The target, a chemotaxis protein, presents a mixed surface: leucine, isoleucine and valine side chains from helices and strands lie among polar groups and exposed backbone. A small helical binder has to fit this uneven patch while making up for the hydrogen bonds to water that both partners lose on contact.

Target sequence: MAPVIITGESGSGKELAAREIHTSSARSDKPFIAVNCGAIPETLMEAEFFGYRKGAFTGAADDRDGFFQAANGGTLMLDEVADLPLPMQVKLLRAIQERRVRKVGATVEEAVDKKDAFARICITV

Starting binder sequence: SEEEEEEEKVEKIYYTMLIMIVLVYMSLDDEEEEMDEETFERFKRELKGHLDDVARLIRKYKAGEITAEEFSREMERKRKDIKKLFIAIINQ

Computed backbone of the complex, before any changes:
Amino acid sequence: MAPVIITGESGSGKELAAREIHTSSARSDKPFIAVNCGAIPETLMEAEFFGYRKGAFTGAADDRDGFFQAANGGTLMLDEVADLPLPMQVKLLRAIQERRVRKVGATVEEAVDKKDAFARICITV
Amino acid sequence: SEEEEEEEKVEKIYYTMLIMIVLVYMSLDDEEEEMDEETFERFKRELKGHLDDVARLIRKYKAGEITAEEFSREMERKRKDIKKLFIAIINQ
Repeated sequence: MAPVIITGESGSGKELAAREIHTSSARSDKPFIAVNCGAIPETLMEAEFFGYRKGAFTGAADDRDGFFQAANGGTLMLDEVADLPLPMQVKLLRAIQERRVRKVGATVEEAVDKKDAFARICITV
Repeated sequence: SEEEEEEEKVEKIYYTMLIMIVLVYMSLDDEEEEMDEETFERFKRELKGHLDDVARLIRKYKAGEITAEEFSREMERKRKDIKKLFIAIINQ
């Protein structure tokens, strides 16, 4: 499933376009997760994107999935990816390139055996 | 500091472009079976050329050969070029 790159001015309906691409695709019955990269507090961002293991930090009472796991088999739209803090952009690049996600506090990356199990990535720039 | 903020902005532009380029490589791989070998190799060469250009731009900035403003302008031109290539790949 080919990734999607959406460009255009603010208010151009980029999220609506990404949703239409998803609903018209072979993954239409799978999750569509839209993330506004500028709206997530920086201190929560890594855990929100990648999930975490129980005990990864104070307050991590249970294992929890992040956006990548929630979008597995479906579509992950990343609105305004340029707004991500630099460390997050580096981690995002690695995850997309390798199609692998490591939860915070984990020592083993979760591998995706099939290309269509890893989320289809839509970005806006 | 203002210098640290500028350098961070430049690095963000650079990594956003790398993310974009990786996504275009993935699209090219997905479309390979739908295109002849000559077309695939041409797109691959063009994409590599863009990656090399982006690498040169960040090196020039870090070497002080271009300003952050020049870097941003050249990267915006590159973004448009890469978008054009992406559209050509998915529409071939």

All structures here are modeled, and the effects on binding are estimates that no experiment has checked. Each mutant is compared with the parent sequence, meaning the best design up to that point.

## Position 30

The first mutant has glutamate in place of Asp30. In the binder's first helix, the aspartate rests against target Ala2 and hydrogen bonds to its backbone. Computed binding goes up, and this mutant becomes the parent sequence. Glu30 bonds instead to the backbone of target Met1 and lies against both Met1 and Ala2. Its extra methylene group probably provides the reach to cover more of the target's amino terminus.

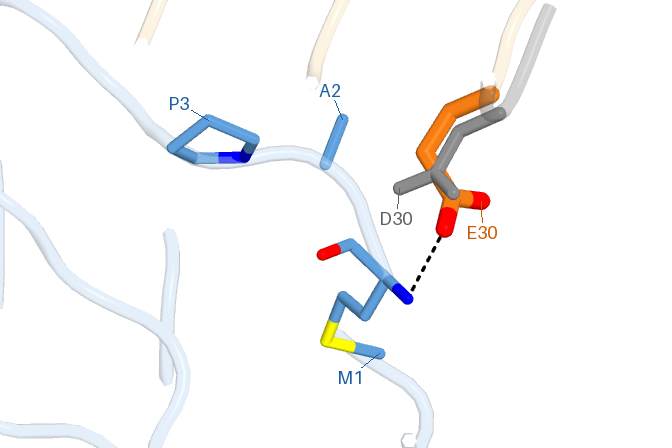
Glutamate in place of Asp30 near Met1, Ala2 and Pro3, with the old side chain gray, the new one orange and target residues blue. Throughout, dashed lines are the polar contacts of just the one model drawn; the text counts only contacts that most of the models share.

## Position 15

Arginine is tried in place of Tyr15, whose ring in the first helix covers target Leu86, Gln89, Val90 and Leu93. The calculation strongly disfavors the mutation, and tyrosine stays. No reliable bound arrangement emerges, so the new contacts are unknown. A flexible, charged side chain is presumably a poor substitute for a broad ring on this largely nonpolar helical face.

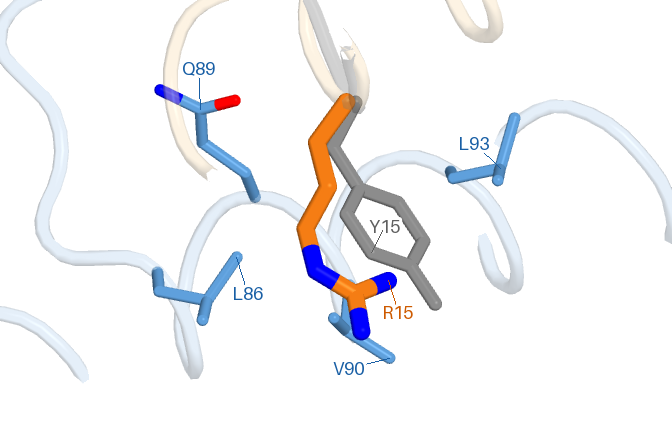
Arginine in place of Tyr15, overlaid on the parent's pose beside target Leu86, Gln89, Val90 and Leu93.

## Position 18

One helical turn along, glutamate goes in place of Leu18, which leans on target Leu93. This is expected to hurt binding, and leucine is kept. Glu18 still touches Leu93, and binder Glu30 gains a salt bridge to target Lys115. The cost of putting a carboxylate against a leucine likely outweighs that distant gain.

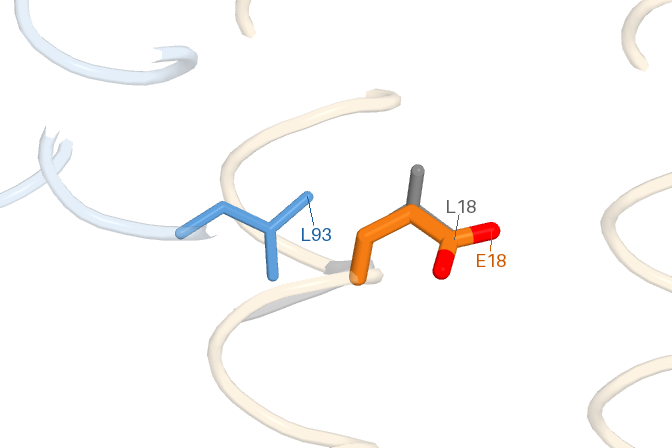
Glutamate in place of Leu18, beside target Leu93.

## Position 12

This mutant carries glutamine in place of Lys12, a first-helix residue lying against target Leu86. Computed binding falls sharply, so the parent is unchanged. Gln12 touches Leu86 and Gln89 and forms hydrogen bonds involving Gln89 and the Leu84 backbone, while binder Thr16 loses a backbone hydrogen bond to Gln89. These contacts do not readily explain so large a drop. The lost positive charge may matter, with target Asp83 nearby, although no salt bridge is seen.

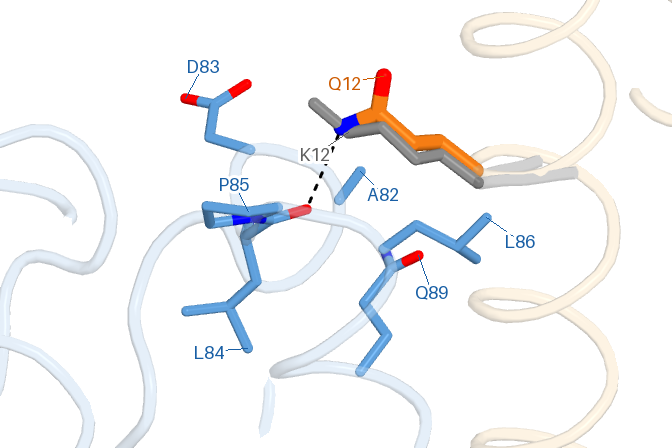
Glutamine in place of Lys12, with target Ala82 through Leu86 and Gln89.

## Position 24

Threonine is put in place of Val24, which only grazes target Ile5 from the first helix. Computed binding hardly moves, and valine remains. Thr24 makes the same marginal contact, and binder Met20 picks up target Val125. The two side chains are similar in shape, and a hydroxyl group probably matters little at the fringe of the interface.

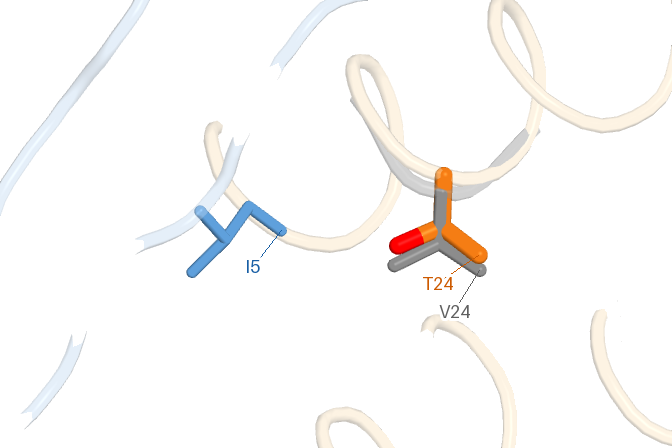
Threonine in place of Val24, near target Ile5.

## Position 23

Next comes arginine in place of Leu23. This first-helix leucine nestles among target Pro3, Ile5, Ile96, Ile121 and Ile123. The mutation is expected to hurt severely and is dropped. The model finds no convincing placement for the binder, plausibly because this hydrocarbon pocket offers nothing to compensate a buried charge.

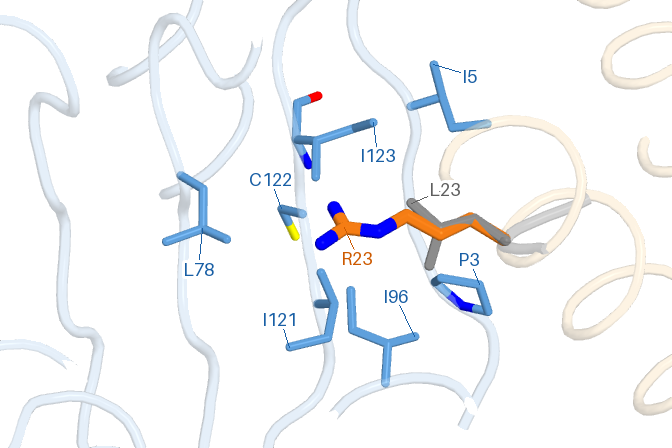
Arginine in place of Leu23, overlaid on the parent's pose among target residues including Pro3, Ile5, Ile96, Ile121 and Ile123.

## Position 23 with alanine

Alanine in place of Leu23 puts a small, uncharged side chain into the same pocket. Computed binding drops steeply, and leucine is retained. Ala23 reaches Pro3 and Ile5 but loses Ile96, Ile121 and Ile123, and small adjustments elsewhere do not compensate. Read alongside the arginine result, this suggests that the pocket needs both nonpolar character and enough volume to fill it.

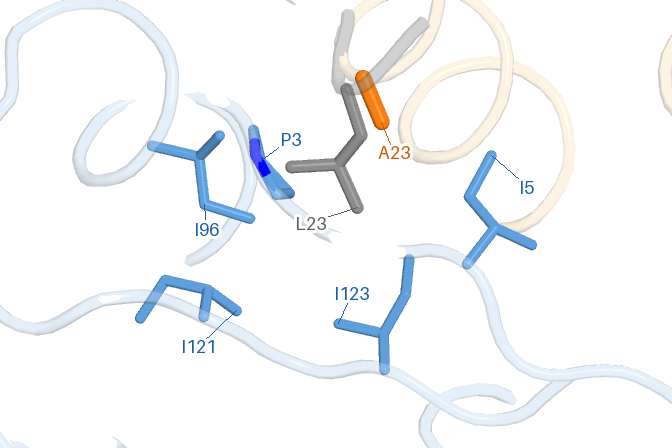
Alanine in place of Leu23, with target Pro3, Ile5, Ile96, Ile121 and Ile123.

## Position 12 with methionine

Here methionine stands in place of Lys12, the binder residue resting on target Leu86. The calculation heavily disfavors it, and lysine stays. There is no trustworthy pose to inspect. Since both a polar and a nonpolar neutral replacement fare badly, lysine's charge may be the important feature, though this remains an inference.

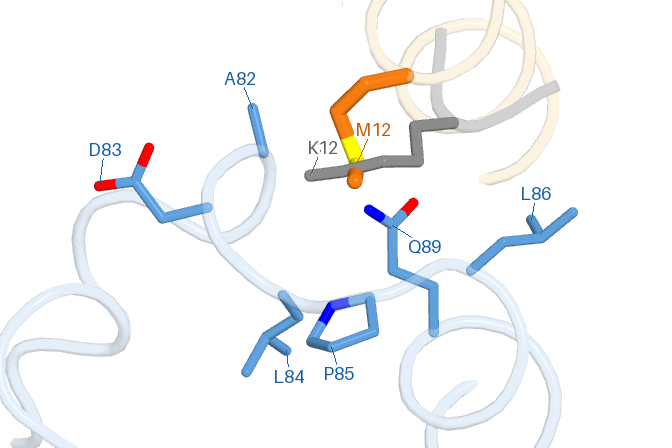
Methionine in place of Lys12, with target Ala82 through Leu86 and Gln89.

## Position 86

In the binder's third helix, histidine goes in place of Phe86, which lies against target Val4 and Ile5. The mutation is expected to help, and it joins Glu30 in the parent sequence. His86 keeps Ile5 and gives up Val4, while binder Met20 gains target Val125. A smaller, more polar ring may sit more comfortably beside this strand, but the contacts do not settle the cause.

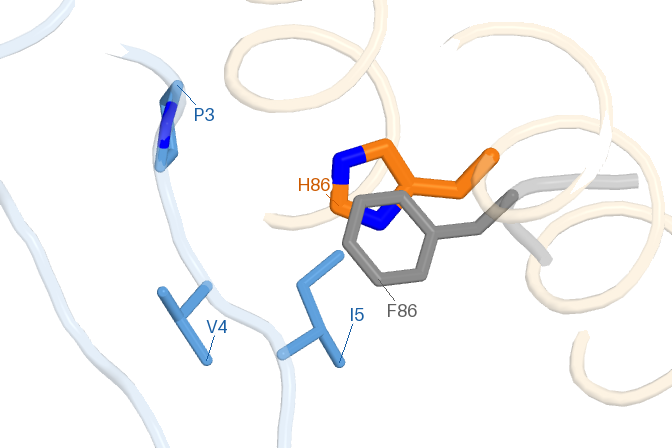
Histidine in place of Phe86, near target Pro3, Val4 and Ile5.

## Position 26

This mutant has glutamine in place of Met26, which spans target Pro3 and Ile96 from the first helix. Computed binding goes down, so methionine is kept. Gln26 holds on to Pro3 but trades packing against Ile96 for a hydrogen bond to its backbone, and binder His86 picks up target Val4. The new bond apparently does not repay the lost nonpolar contact.

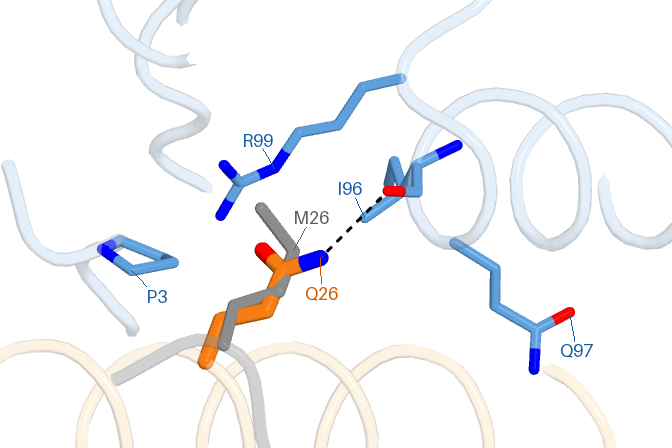
Glutamine in place of Met26, with target Pro3, Ile96, Gln97 and Arg99.

## Position 22

Glutamate is introduced in place of Val22, a first-helix residue touching target Leu93 and Gln97. The calculation favors this mutant, making it the new parent. Glu22 keeps both contacts and extends to Ile96. Its methylene groups can probably lie along the target helix while the carboxylate stays near water. Glutamate also suits a helix better than valine does. Unlike the mutation at position 18, this one lengthens the side chain and adds contact.

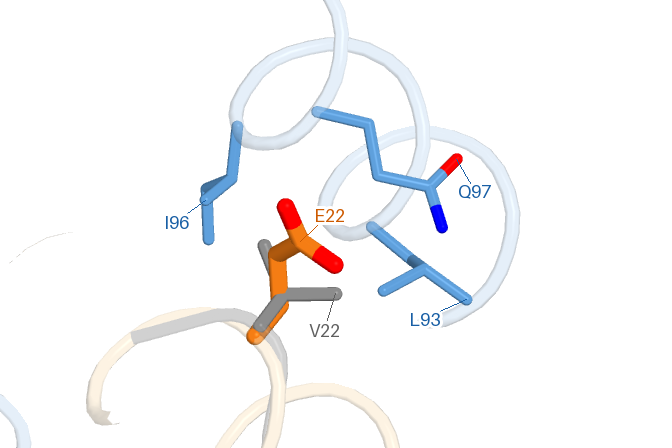
Glutamate in place of Val22, beside target Leu93, Ile96 and Gln97.

## Position 11

Aspartate is tried in place of Glu11, which touches target Leu86 from early in the first helix. Computed binding is essentially level, and the parent stands. Asp11 preserves the contact and the charge, while binder Met26 gains target Arg99. Side-chain length seems to matter little at this end of the interface.

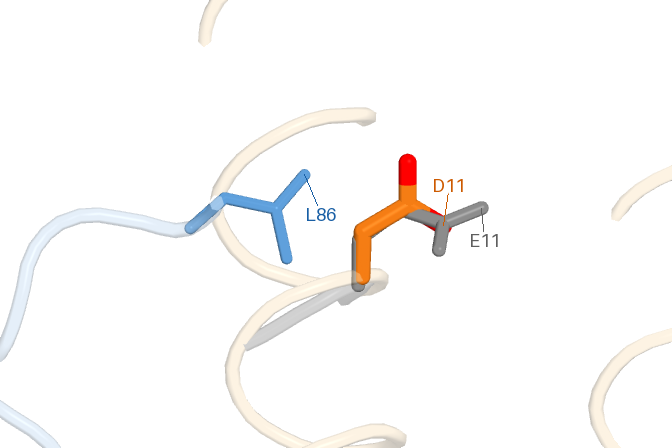
Aspartate in place of Glu11, beside target Leu86.

## Positions 23 and 27

Two first-helix mutations come together: isoleucine in place of Leu23 and tyrosine in place of Ser27. The leucine fills the pocket of target Pro3, Ile5, Ile96, Ile121 and Ile123, whereas the serine merely brushes Ala2 and Pro3. The calculation is indifferent to the pair, and neither is adopted.

Ile23 keeps Ile96, Ile121 and Ile123 but exchanges Pro3 and Ile5 for Val4. Tyr27 covers target Met1, Ala2 and Val4 and bonds to the Ala2 backbone. Among other shifts, binder Glu30 gives up its bond to Met1 and forms a salt bridge with target Arg120. Gains and losses may cancel, and the effect of either mutation alone is unknown.

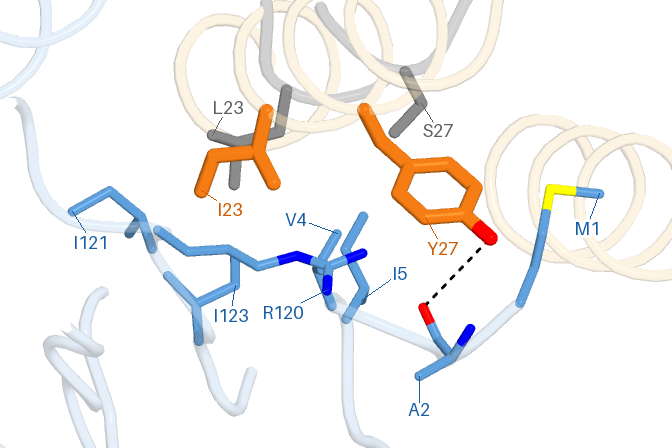
Isoleucine in place of Leu23 and tyrosine in place of Ser27, with target residues including Met1, Ala2, Val4, Ile121 and Ile123.

## Positions 79 and 83

In the third helix, lysine goes in place of Arg79 and isoleucine in place of Lys83. Arg79 has only a glancing contact with target Val125, and Lys83 hydrogen bonds to the backbone of target Ile5. Together they are expected to help, and both enter the parent sequence.

Lys79 now settles against Val125, and Ile83 against target Thr7. In the first helix, Met26 gains target Arg99, while Lys12 loses target Pro85 and Gln89. Closer packing by the third helix may outweigh the lost hydrogen bond, but neither mutation can be credited separately.

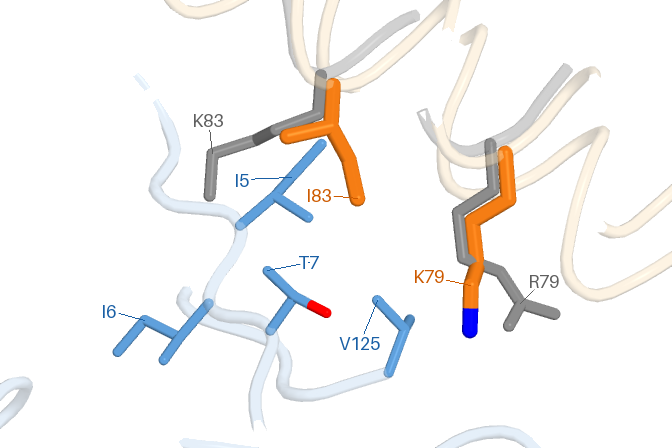
Lysine in place of Arg79 and isoleucine in place of Lys83, with target Ile5, Ile6, Thr7 and Val125.

## Position 26 in the current parent

Glutamine in place of Met26 is tested again, with the methionine now touching target Pro3 and Arg99. Computed binding is about unchanged, and methionine remains. Gln26 again touches Pro3 and bonds to the Ile96 backbone, while binder Glu22 loses its contact with Ile96. Because Met26 no longer covers Ile96 in this parent, there may be less to lose by replacing it. A mutation's effect can depend on the sequence around it.

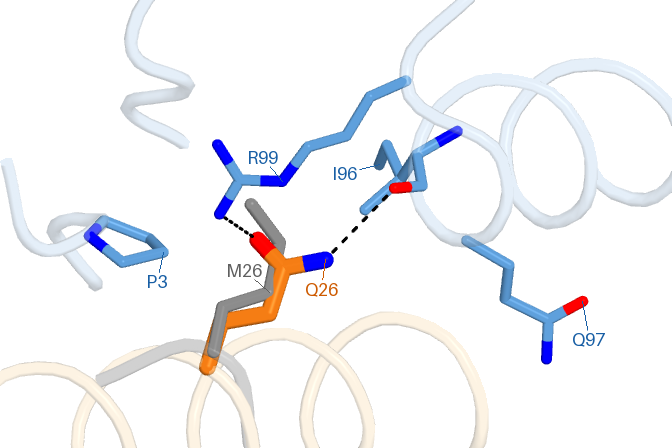
Glutamine in place of Met26 in the later parent, with target Pro3, Ile96, Gln97 and Arg99.

## Position 51

Phenylalanine is put in place of Leu51, a second-helix residue with no lasting contact with the target. This is expected neither to help nor to hurt, and it is not carried forward. Phe51 also stays clear of the target, which probably explains the result.

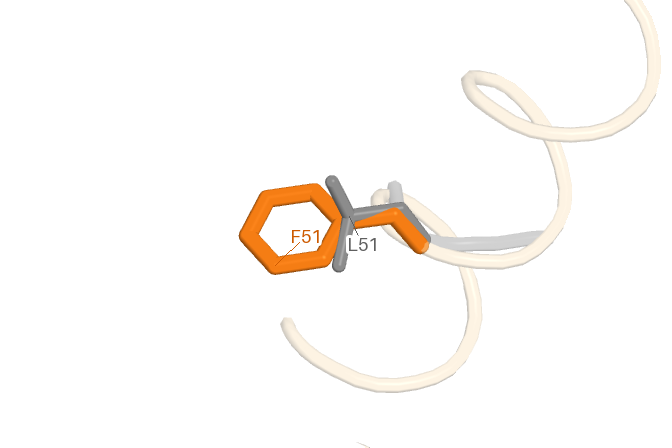
Phenylalanine in place of Leu51, with no target residue close enough to show.

## Position 8

This mutant has valine in place of Glu8, which just skims target Leu86 from the first helix. Computed binding holds steady, and glutamate is kept. Val8 makes no persistent target contact. Binder Lys12 regains target Gln89, while binder Thr16 loses its backbone bond to that residue. Position 8 is probably too peripheral for a nonpolar side chain to be useful.

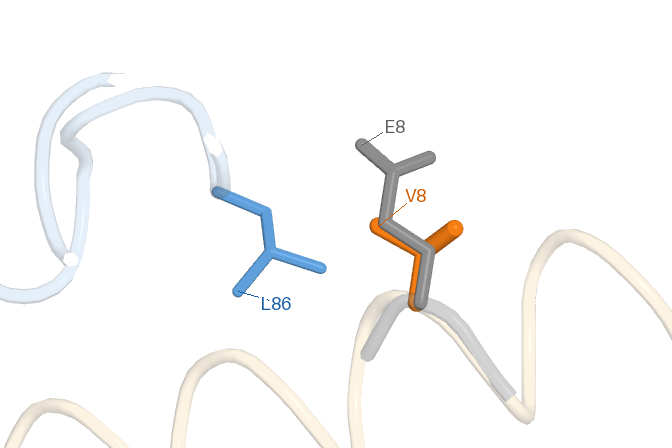
Valine in place of Glu8, near target Leu86.

## What the target asks of a binder

The best design carries Glu22, Glu30, Lys79, Ile83 and His86. Its modeled interface is confidently placed, and its computed binding is far better than that of the starting sequence.

Final binder sequence: SEEEEEEEKVEKIYYTMLIMIELVYMSLDEEEEEMDEETFERFKRELKGHLDDVARLIRKYKAGEITAEEFSREMERKKKDIIKLHIAIINQ

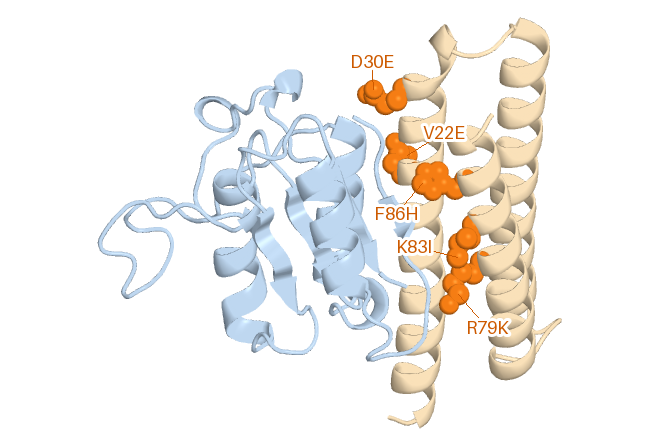
The final complex, with the target pale blue, the binder pale orange and side chains that differ from the start as orange spheres.

The predictions favor a first helix with a nonpolar center: a leucine-sized side chain at position 23 filling the target's isoleucine-rich pocket, tyrosine at 15 across target Leu86, Val90 and Leu93, and leucine at 18 against Leu93. Binder Ile19 and Thr16, neither of them varied, add packing on target Leu92 and Leu93 and hydrogen bonding to Gln89, respectively. Lysine is preferred at 12, and methionine is at least as good as glutamine at 26.

Toward the edges, the calculation favors the reach of glutamate at 22 and 30. On the third helix it favors histidine at 86 against target Ile5, and the pair Lys79 and Ile83 against Val125 and Thr7. The substitutions tried at 8, 11, 24 and 51 make little predicted difference.

The predictions argue against arginine at 15 or 23, glutamate at 18, a small side chain at 23, and neutral replacements for Lys12. In these models, an added hydrogen bond or salt bridge is no assurance of improvement, especially when it comes at the expense of the nonpolar core.